User: The target is the cation transport regulator ChaB.

Target sequence: MPYKSRSALPEAVKSHLPKHAQDIYLAAFNHAWEEYKNPEDRRGDESREEVAHKVAWAAVKQKYQKSGDDWVEK

Starting nanobody: DVQLVESGGGLVQPGGSLRLSCAASGRTSSSSIYGWFRQAPGKAREFVVAIDGDGDTADAVSLEGRFTISRDNAKNTVYLQINSLRPEDTAVYYCASMFSGPLYTRYTEKDFDYWGQGTLVTVSS

Predicted starting complex, target first:
Amino acid sequence: MPYKSRSALPEAVKSHLPKHAQDIYLAAFNHAWEEYKNPEDRRGDESREEVAHKVAWAAVKQKYQKSGDDWVEK
Amino acid sequence: DVQLVESGGGLVQPGGSLRLSCAASGRTSSSSIYGWFRQAPGKAREFVVAIDGDGDTADAVSLEGRFTISRDNAKNTVYLQINSLRPEDTAVYYCASMFSGPLYTRYTEKDFDYWGQGTLVTVSS
């Protein structure tokens, strides 16, 4: 698992997302990391990390929306 | 990993213009966010401008209009156009990158994962 806890998340994630959204990000990232470990399961030349970050942000956006530099529940 | 190499710095007169380049190599991505920071002598490194994978940009409020970021994904290169140069723009300019994500108007150097070595811009009267 590339991130063990919220504290290990990238600073840009921790400093802008509320804790519940960070939990969504963490779970989605780690799941996608395992799901896309093989390059043939990815689109184009995306790296494993890039795909996992994209999936994590998509999961956050299901329940949160960006308001300026902050995020609020939908 | 990503390597970033800035170029285009030099000595310019006030009122002039300069275009900095940042060549990215390694595990680059069209979805990465690239940013420019600068550090004047005796000051902290400060955010200037950033561009995301869709080409949207965000800049520090006090610098709007004089600093324009662009990117060329085919060349893996990011540019900073600096117009109407002033002596207070004298600084080392750094290119930085991070994974894809939302574009913000505020960043610190901790937000970015990869950094170049910098290119010096000197504006002298």

All structures and binding effects here are computed predictions, not measurements.

Is P102R in the binder's CDR3 expected to increase affinity?

Model: No; a decrease is expected. P102 rests against target W57, K66 and W71, whereas the arginine variant has no reliable predicted placement. A long, charged side chain probably fits poorly among tryptophans and beside a lysine. The starting design remains the baseline.

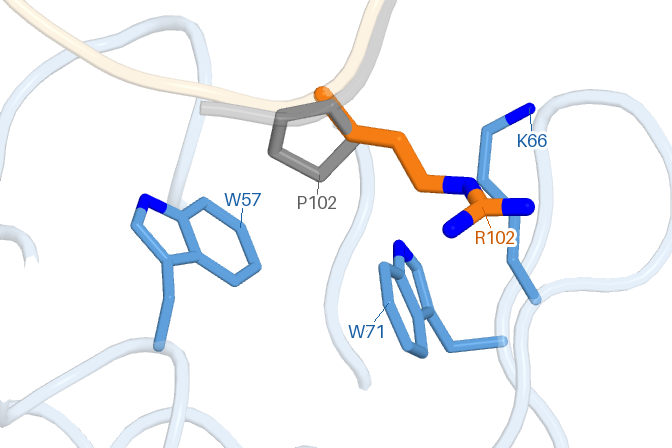
P102R laid onto the earlier pose near target W57, K66 and W71, with the old side chain gray, the new one orange and target residues blue. Dashes in these pictures mark polar contacts in a single prediction; some don't hold up in repeat predictions, and the text doesn't count them.

User: Compare S31G/Y104P/T105G with the baseline: which binds more tightly?

Model: The baseline is predicted to. S31 in CDR1 hydrogen-bonds to target E50 and K54, while Y104 and T105 in CDR3 bond to target W71 and D69, respectively. This step removes all three hydroxyls and leaves the binding mode uncertain, so no single substitution can be blamed.

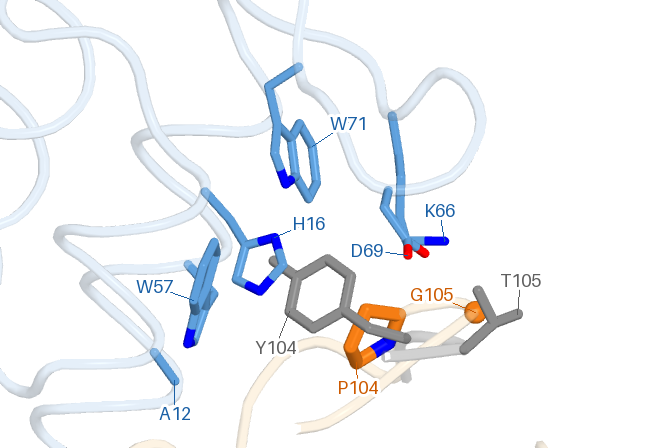
Y104P/T105G laid onto the earlier pose near target H16, K66, D69 and W71.

User: How does P102F affect the thermodynamic favourability of binding?

Model: It is predicted to go down. Phenylalanine might seem suited to target W57 and W71, but the variant cannot be placed with confidence. Together with the arginine result, this suggests a need for proline's compact ring or rigid backbone.

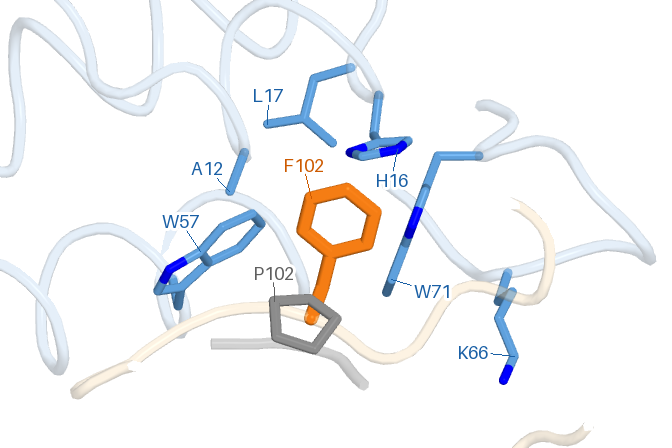
P102F with target H16, W57, K66 and W71.

User: Describe the predicted binding consequence of Y104V.

Model: Improvement, and a large one. Y104 lies against target H16, K66 and D69 and hydrogen-bonds to W71; valine keeps only the H16 contact. However, binder S100, P102 and T105 gain packing against target W57, H16 and D69, respectively. The smaller side chain may let CDR3 settle closer, outweighing the lost bond. Y104V enters the baseline.

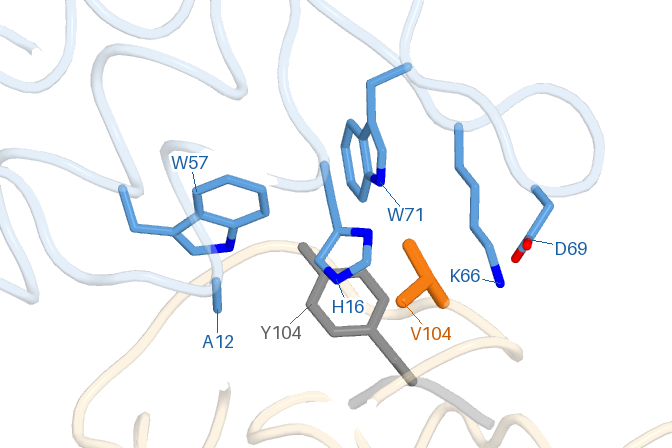
Y104V with target H16, K66, D69 and W71.

User: Does G101S make this a better binder?

Model: No, a far worse one is predicted. G101 in CDR3 only grazes target W57, yet with serine no convincing complex emerges. The loop may lack room for a side chain here, or need backbone angles that favor glycine.

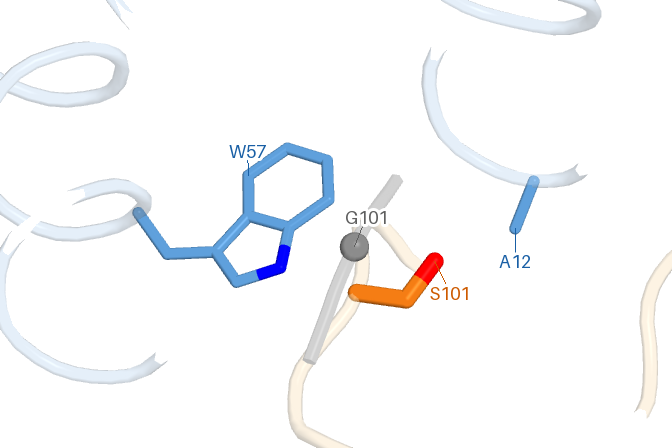
G101S with target A12 and W57.

User: Would F99W make the binder better?

Model: Probably, yes, by the predictions. Both rings at this CDR3 position lie against target E49, E50 and H53. The partners are unchanged, but the broader indole may cover that helical surface more fully. F99W is carried forward.

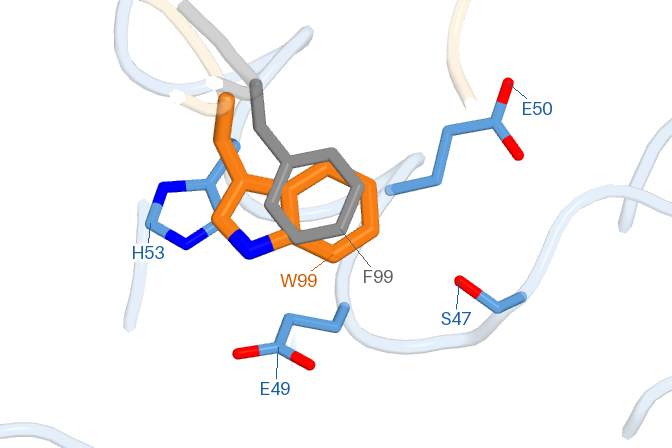
F99W with target E49, E50 and H53.

User: Is D54N/S100L expected to increase affinity?

Model: No; a large decrease is expected. In CDR2, neutral asparagine loses D54's salt bridge to target K61. In CDR3, leucine touches target H53, K54 and W57 but gives up S100's hydrogen bonds to target Y25 and the H53 backbone. Binder W99 also loses target E49, while binder K110 gains target E11. The new packing apparently cannot replace the polar bonds, though either substitution could be responsible.

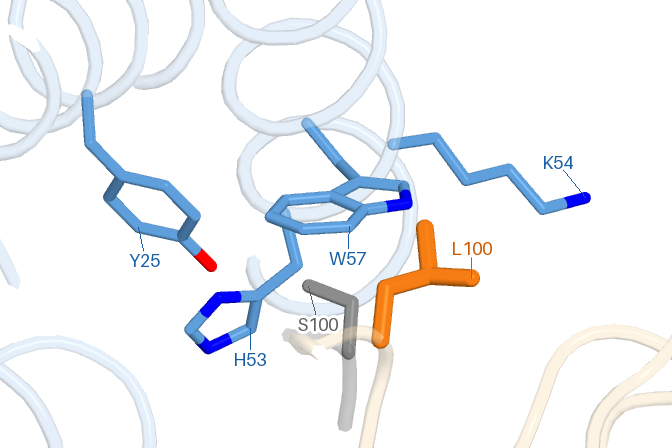
S100L with target Y25, H53, K54 and W57.

User: Which binds more tightly, L103G/D111S or the baseline?

Model: The baseline, by a wide predicted margin. In CDR3, L103's backbone bonds to target K66, while D111 touches target A12 and hydrogen-bonds to H16. The variant has no dependable placement. Glycine may loosen the loop and serine may be too short to reach target H16, but this step cannot separate the two.

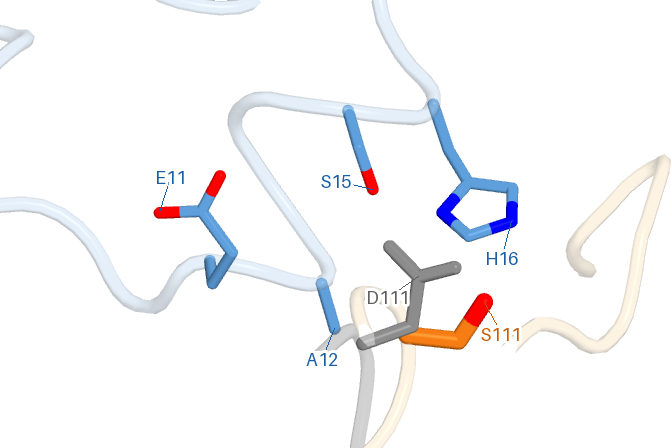
D111S with target E11, A12, S15 and H16.

User: How does T105N affect the favourability of binding?

Model: It is predicted to be essentially unaffected. Asparagine keeps the backbone bond and packing with target D69 but loses threonine's side-chain bond, suggesting that bond is dispensable. Binder P102 gains target V13 and binder L103 bonds to target W71, while V104 loses its baseline contact with target D69. T105 stays.

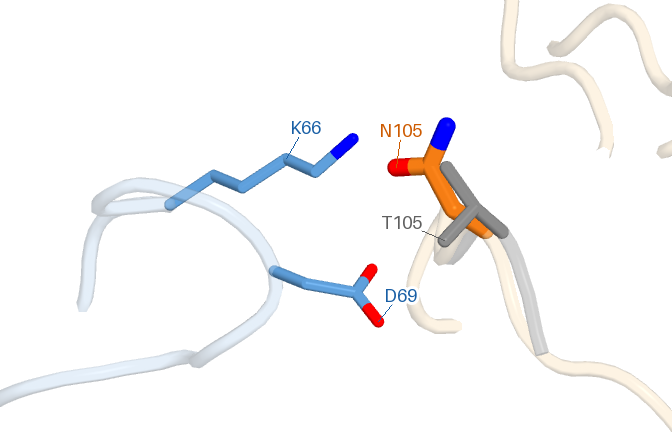
T105N with target K66 and D69.

User: What is the predicted consequence of V104I/D111S?

Model: Decline, and a steep one. Isoleucine touches target H16 and D69, as valine does. Serine, however, loses D111's hydrogen bond to target H16 and only skims that helix, and binder Y107 loses its H16 contact too. That points toward D111S, although isoleucine's extra bulk may contribute.

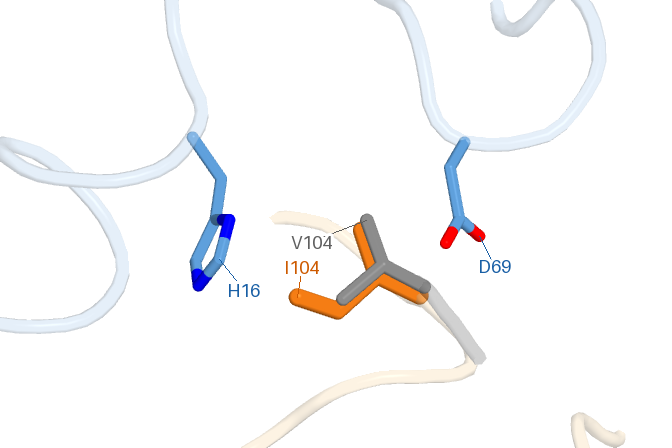
V104I with target H16 and D69.

User: Does S100H/G101V make this a better binder?

Model: No, it is predicted to be much worse. S100 bonds to target Y25 and H53, and both binder positions sit beside target W57. With two larger side chains, the bound arrangement becomes uncertain, plausibly because one or both crowd this stretch.

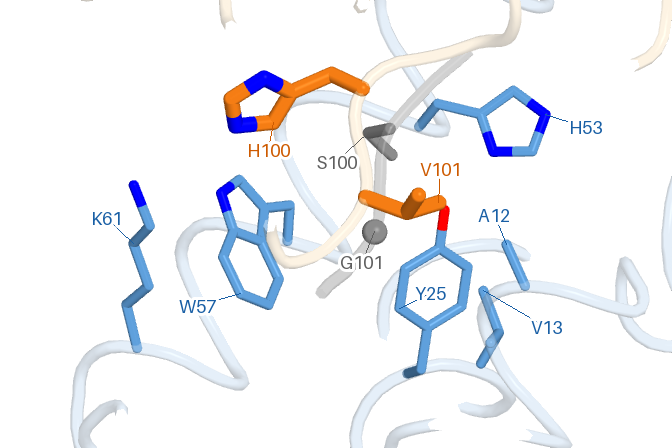
S100H/G101V with target Y25, H53 and W57.

User: Would G101W make the binder better?

Model: Probably not; it looks far worse in the prediction. Glycine's light touch on target W57 gives way to a complex that cannot be modelled reliably. Since both small serine and bulky tryptophan fare badly, having no side chain seems to be what matters.

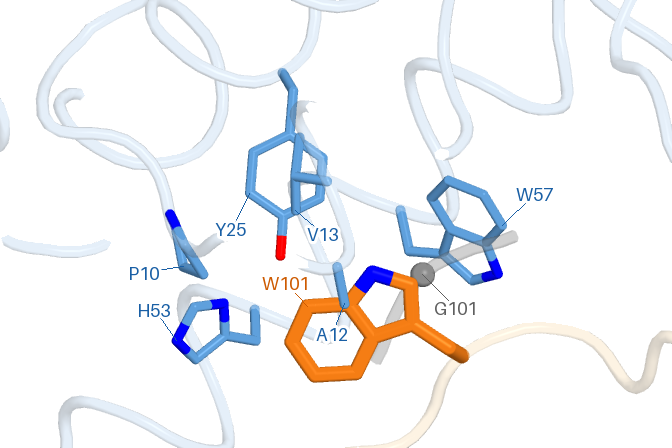
G101W with target A12, V13, Y25 and W57.

User: Is W99Y/T105S expected to increase affinity?

Model: No; little change is expected. Tyrosine offers another aromatic face to target E49, E50 and H53. Serine keeps threonine's hydrogen bonds to target D69, though not its packing. The pair appears conservative, and the baseline stands.

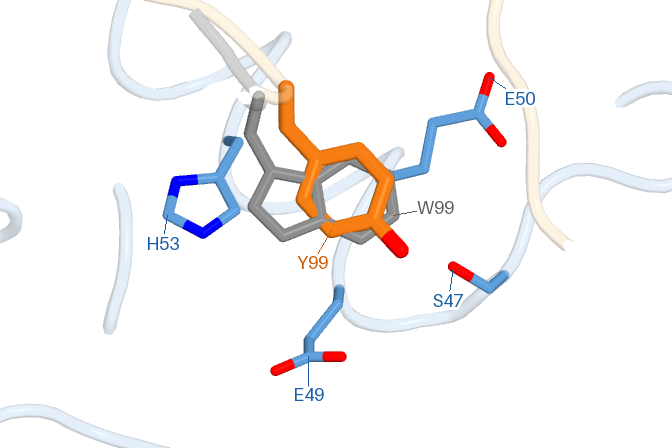
W99Y with target E49, E50 and H53.

User: Compare G101D/D111G with the baseline: which binds more tightly?

Model: The baseline is predicted to, by far. This step puts a charge beside target W57 and removes the carboxylate that bonds to target H16. Either could hurt, and there is no trustworthy structure to distinguish them.

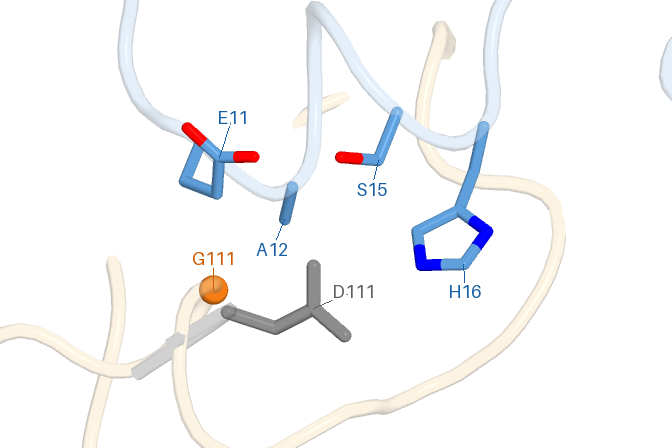
D111G laid onto the earlier pose near target A12 and H16.

User: How does R27K/S29T/T105D affect the favourability of binding?

Model: It is computed to go down. In CDR1, K27 gains firmer contact with target S47, but T29 loses serine's hydrogen bond to target E50. In CDR3, D105 keeps the backbone bond to target D69 while bringing two negative charges together. Both that repulsion and the lost bond are plausible causes.

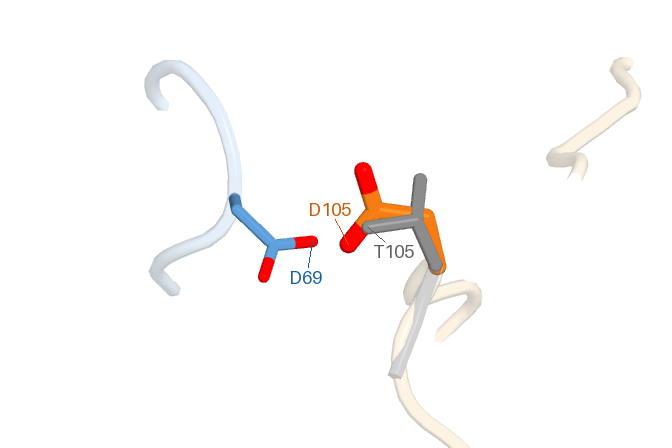
T105D with target D69.

User: Describe the predicted binding consequence of R106K.

Model: None. R106 in CDR3 forms salt bridges with target D69 and D70, whereas lysine simply rests against D69. Those bridges seem to add little, perhaps because water competes for the charges. The baseline is unchanged.

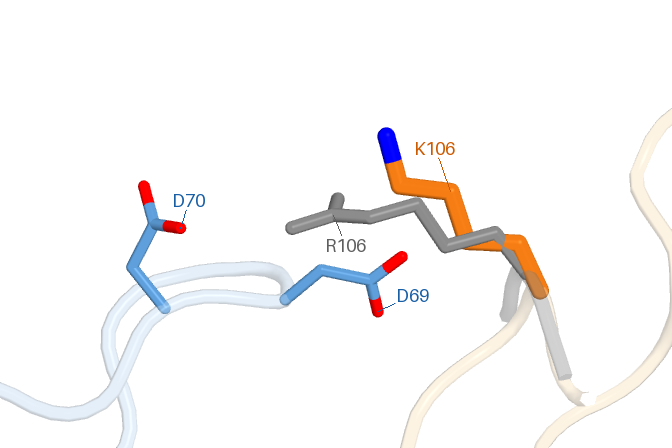
R106K with target D69 and D70.

User: Does R106H make this a better binder?

Model: No, it is predicted to be about the same. Histidine trades the salt bridges for a hydrogen bond to target D69 and contact with target H16, while binder V104 loses target D69. A full positive charge appears unnecessary here. The substitution is not kept.

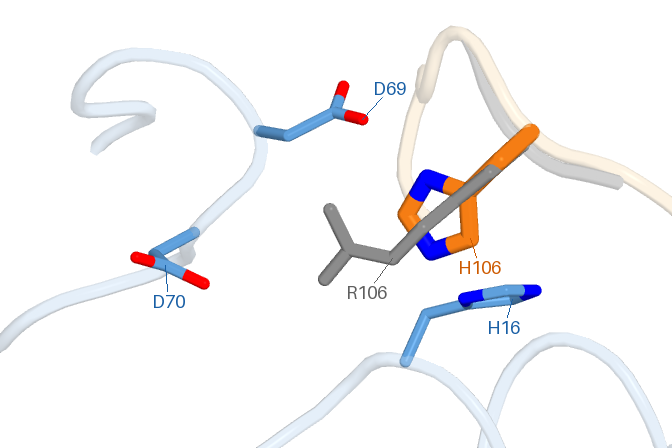
R106H with target H16, D69 and D70.

User: Would S32A/T105A/D113L make the binder better?

Model: Probably, yes; a gain is predicted. Alanine at 105 keeps only the backbone bond to target D69. Binder P102 gains target V13 and binder R106 bonds to the D69 backbone, while S100 loses its bond to target Y25. Positions 32 in CDR1 and 113 in CDR3 make no lasting target contact before or after, so the contacts do not show which substitution helps. All three enter the baseline.

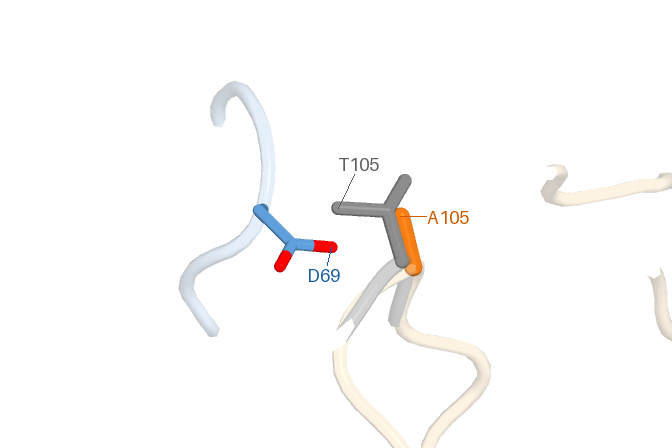
T105A with target D69.

User: Is R106S/Y107H expected to increase affinity?

Model: Yes, an increase is expected. S106 gives up the salt bridges and hydrogen-bonds to target D69 through both backbone and side chain. Its neighbour H107 touches target H16 more lightly than tyrosine does. Binder S100 gains a backbone bond to target Y25 and loses its bond to target H53. A short polar residue may suit target D69, but neither substitution is tested alone. Both are kept.

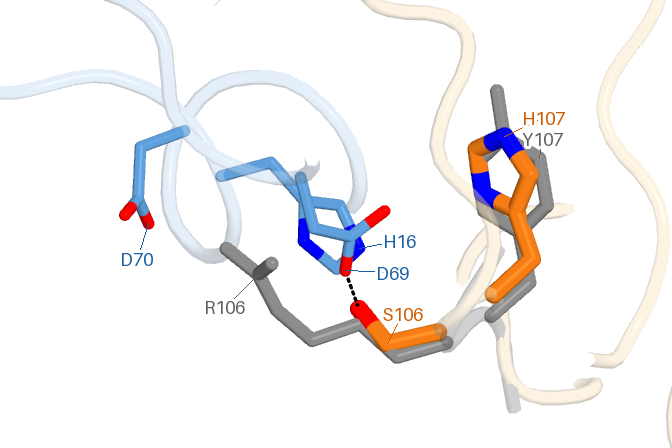
R106S/Y107H with target H16, D69 and D70.

User: Which design is best overall?

Model: The one carrying S32A/F99W/Y104V/T105A/R106S/Y107H/D113L. It is predicted to bind far better than the start, with a confidently modelled interface.

Its sequence: DVQLVESGGGLVQPGGSLRLSCAASGRTSSSAIYGWFRQAPGKAREFVVAIDGDGDTADAVSLEGRFTISRDNAKNTVYLQINSLRPEDTAVYYCASMWSGPLVASHTEKDFLYWGQGTLVTVSS

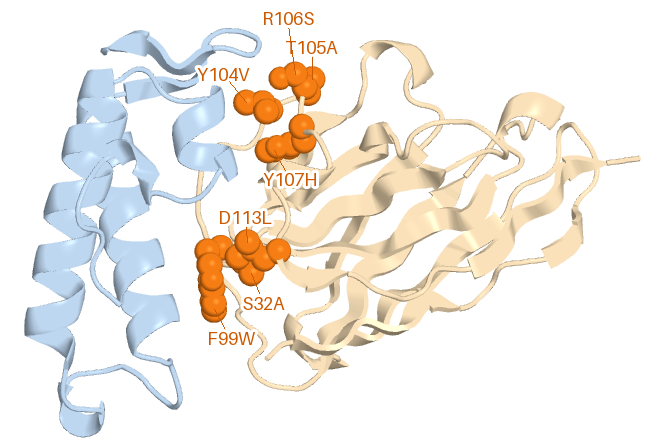
The whole final complex, with the target pale blue, the binder pale orange and side chains that differ from the start as orange spheres.

User: What does this target want from a binder?

Model: The predictions favor a close-fitting CDR3. At binder position 99 they favor a broad aromatic against target E49, E50 and H53, with tryptophan ahead of phenylalanine. Next comes a compact run: small, polar S100 by target Y25 and W57, glycine at 101, and proline at 102 among target A12, V13, H16, L17, W57 and W71. At 104, valine suits the site beside target H16 far better than tyrosine.

Binder positions 103, 105 and 106 hold target K66 and D69 through backbone hydrogen bonds, and small side chains suffice at 105 and 106. The best design also keeps polar links from binder S29, D54 and D111 to target E50, K61 and H16, respectively, although these are only ever changed alongside other substitutions.

The predictions argue against a side chain at 101 and bulk at 102. Less certainly, since the evidence comes from combined steps, they also disfavor bulk at 100, a negative charge at 105 and losing the aspartate at 111.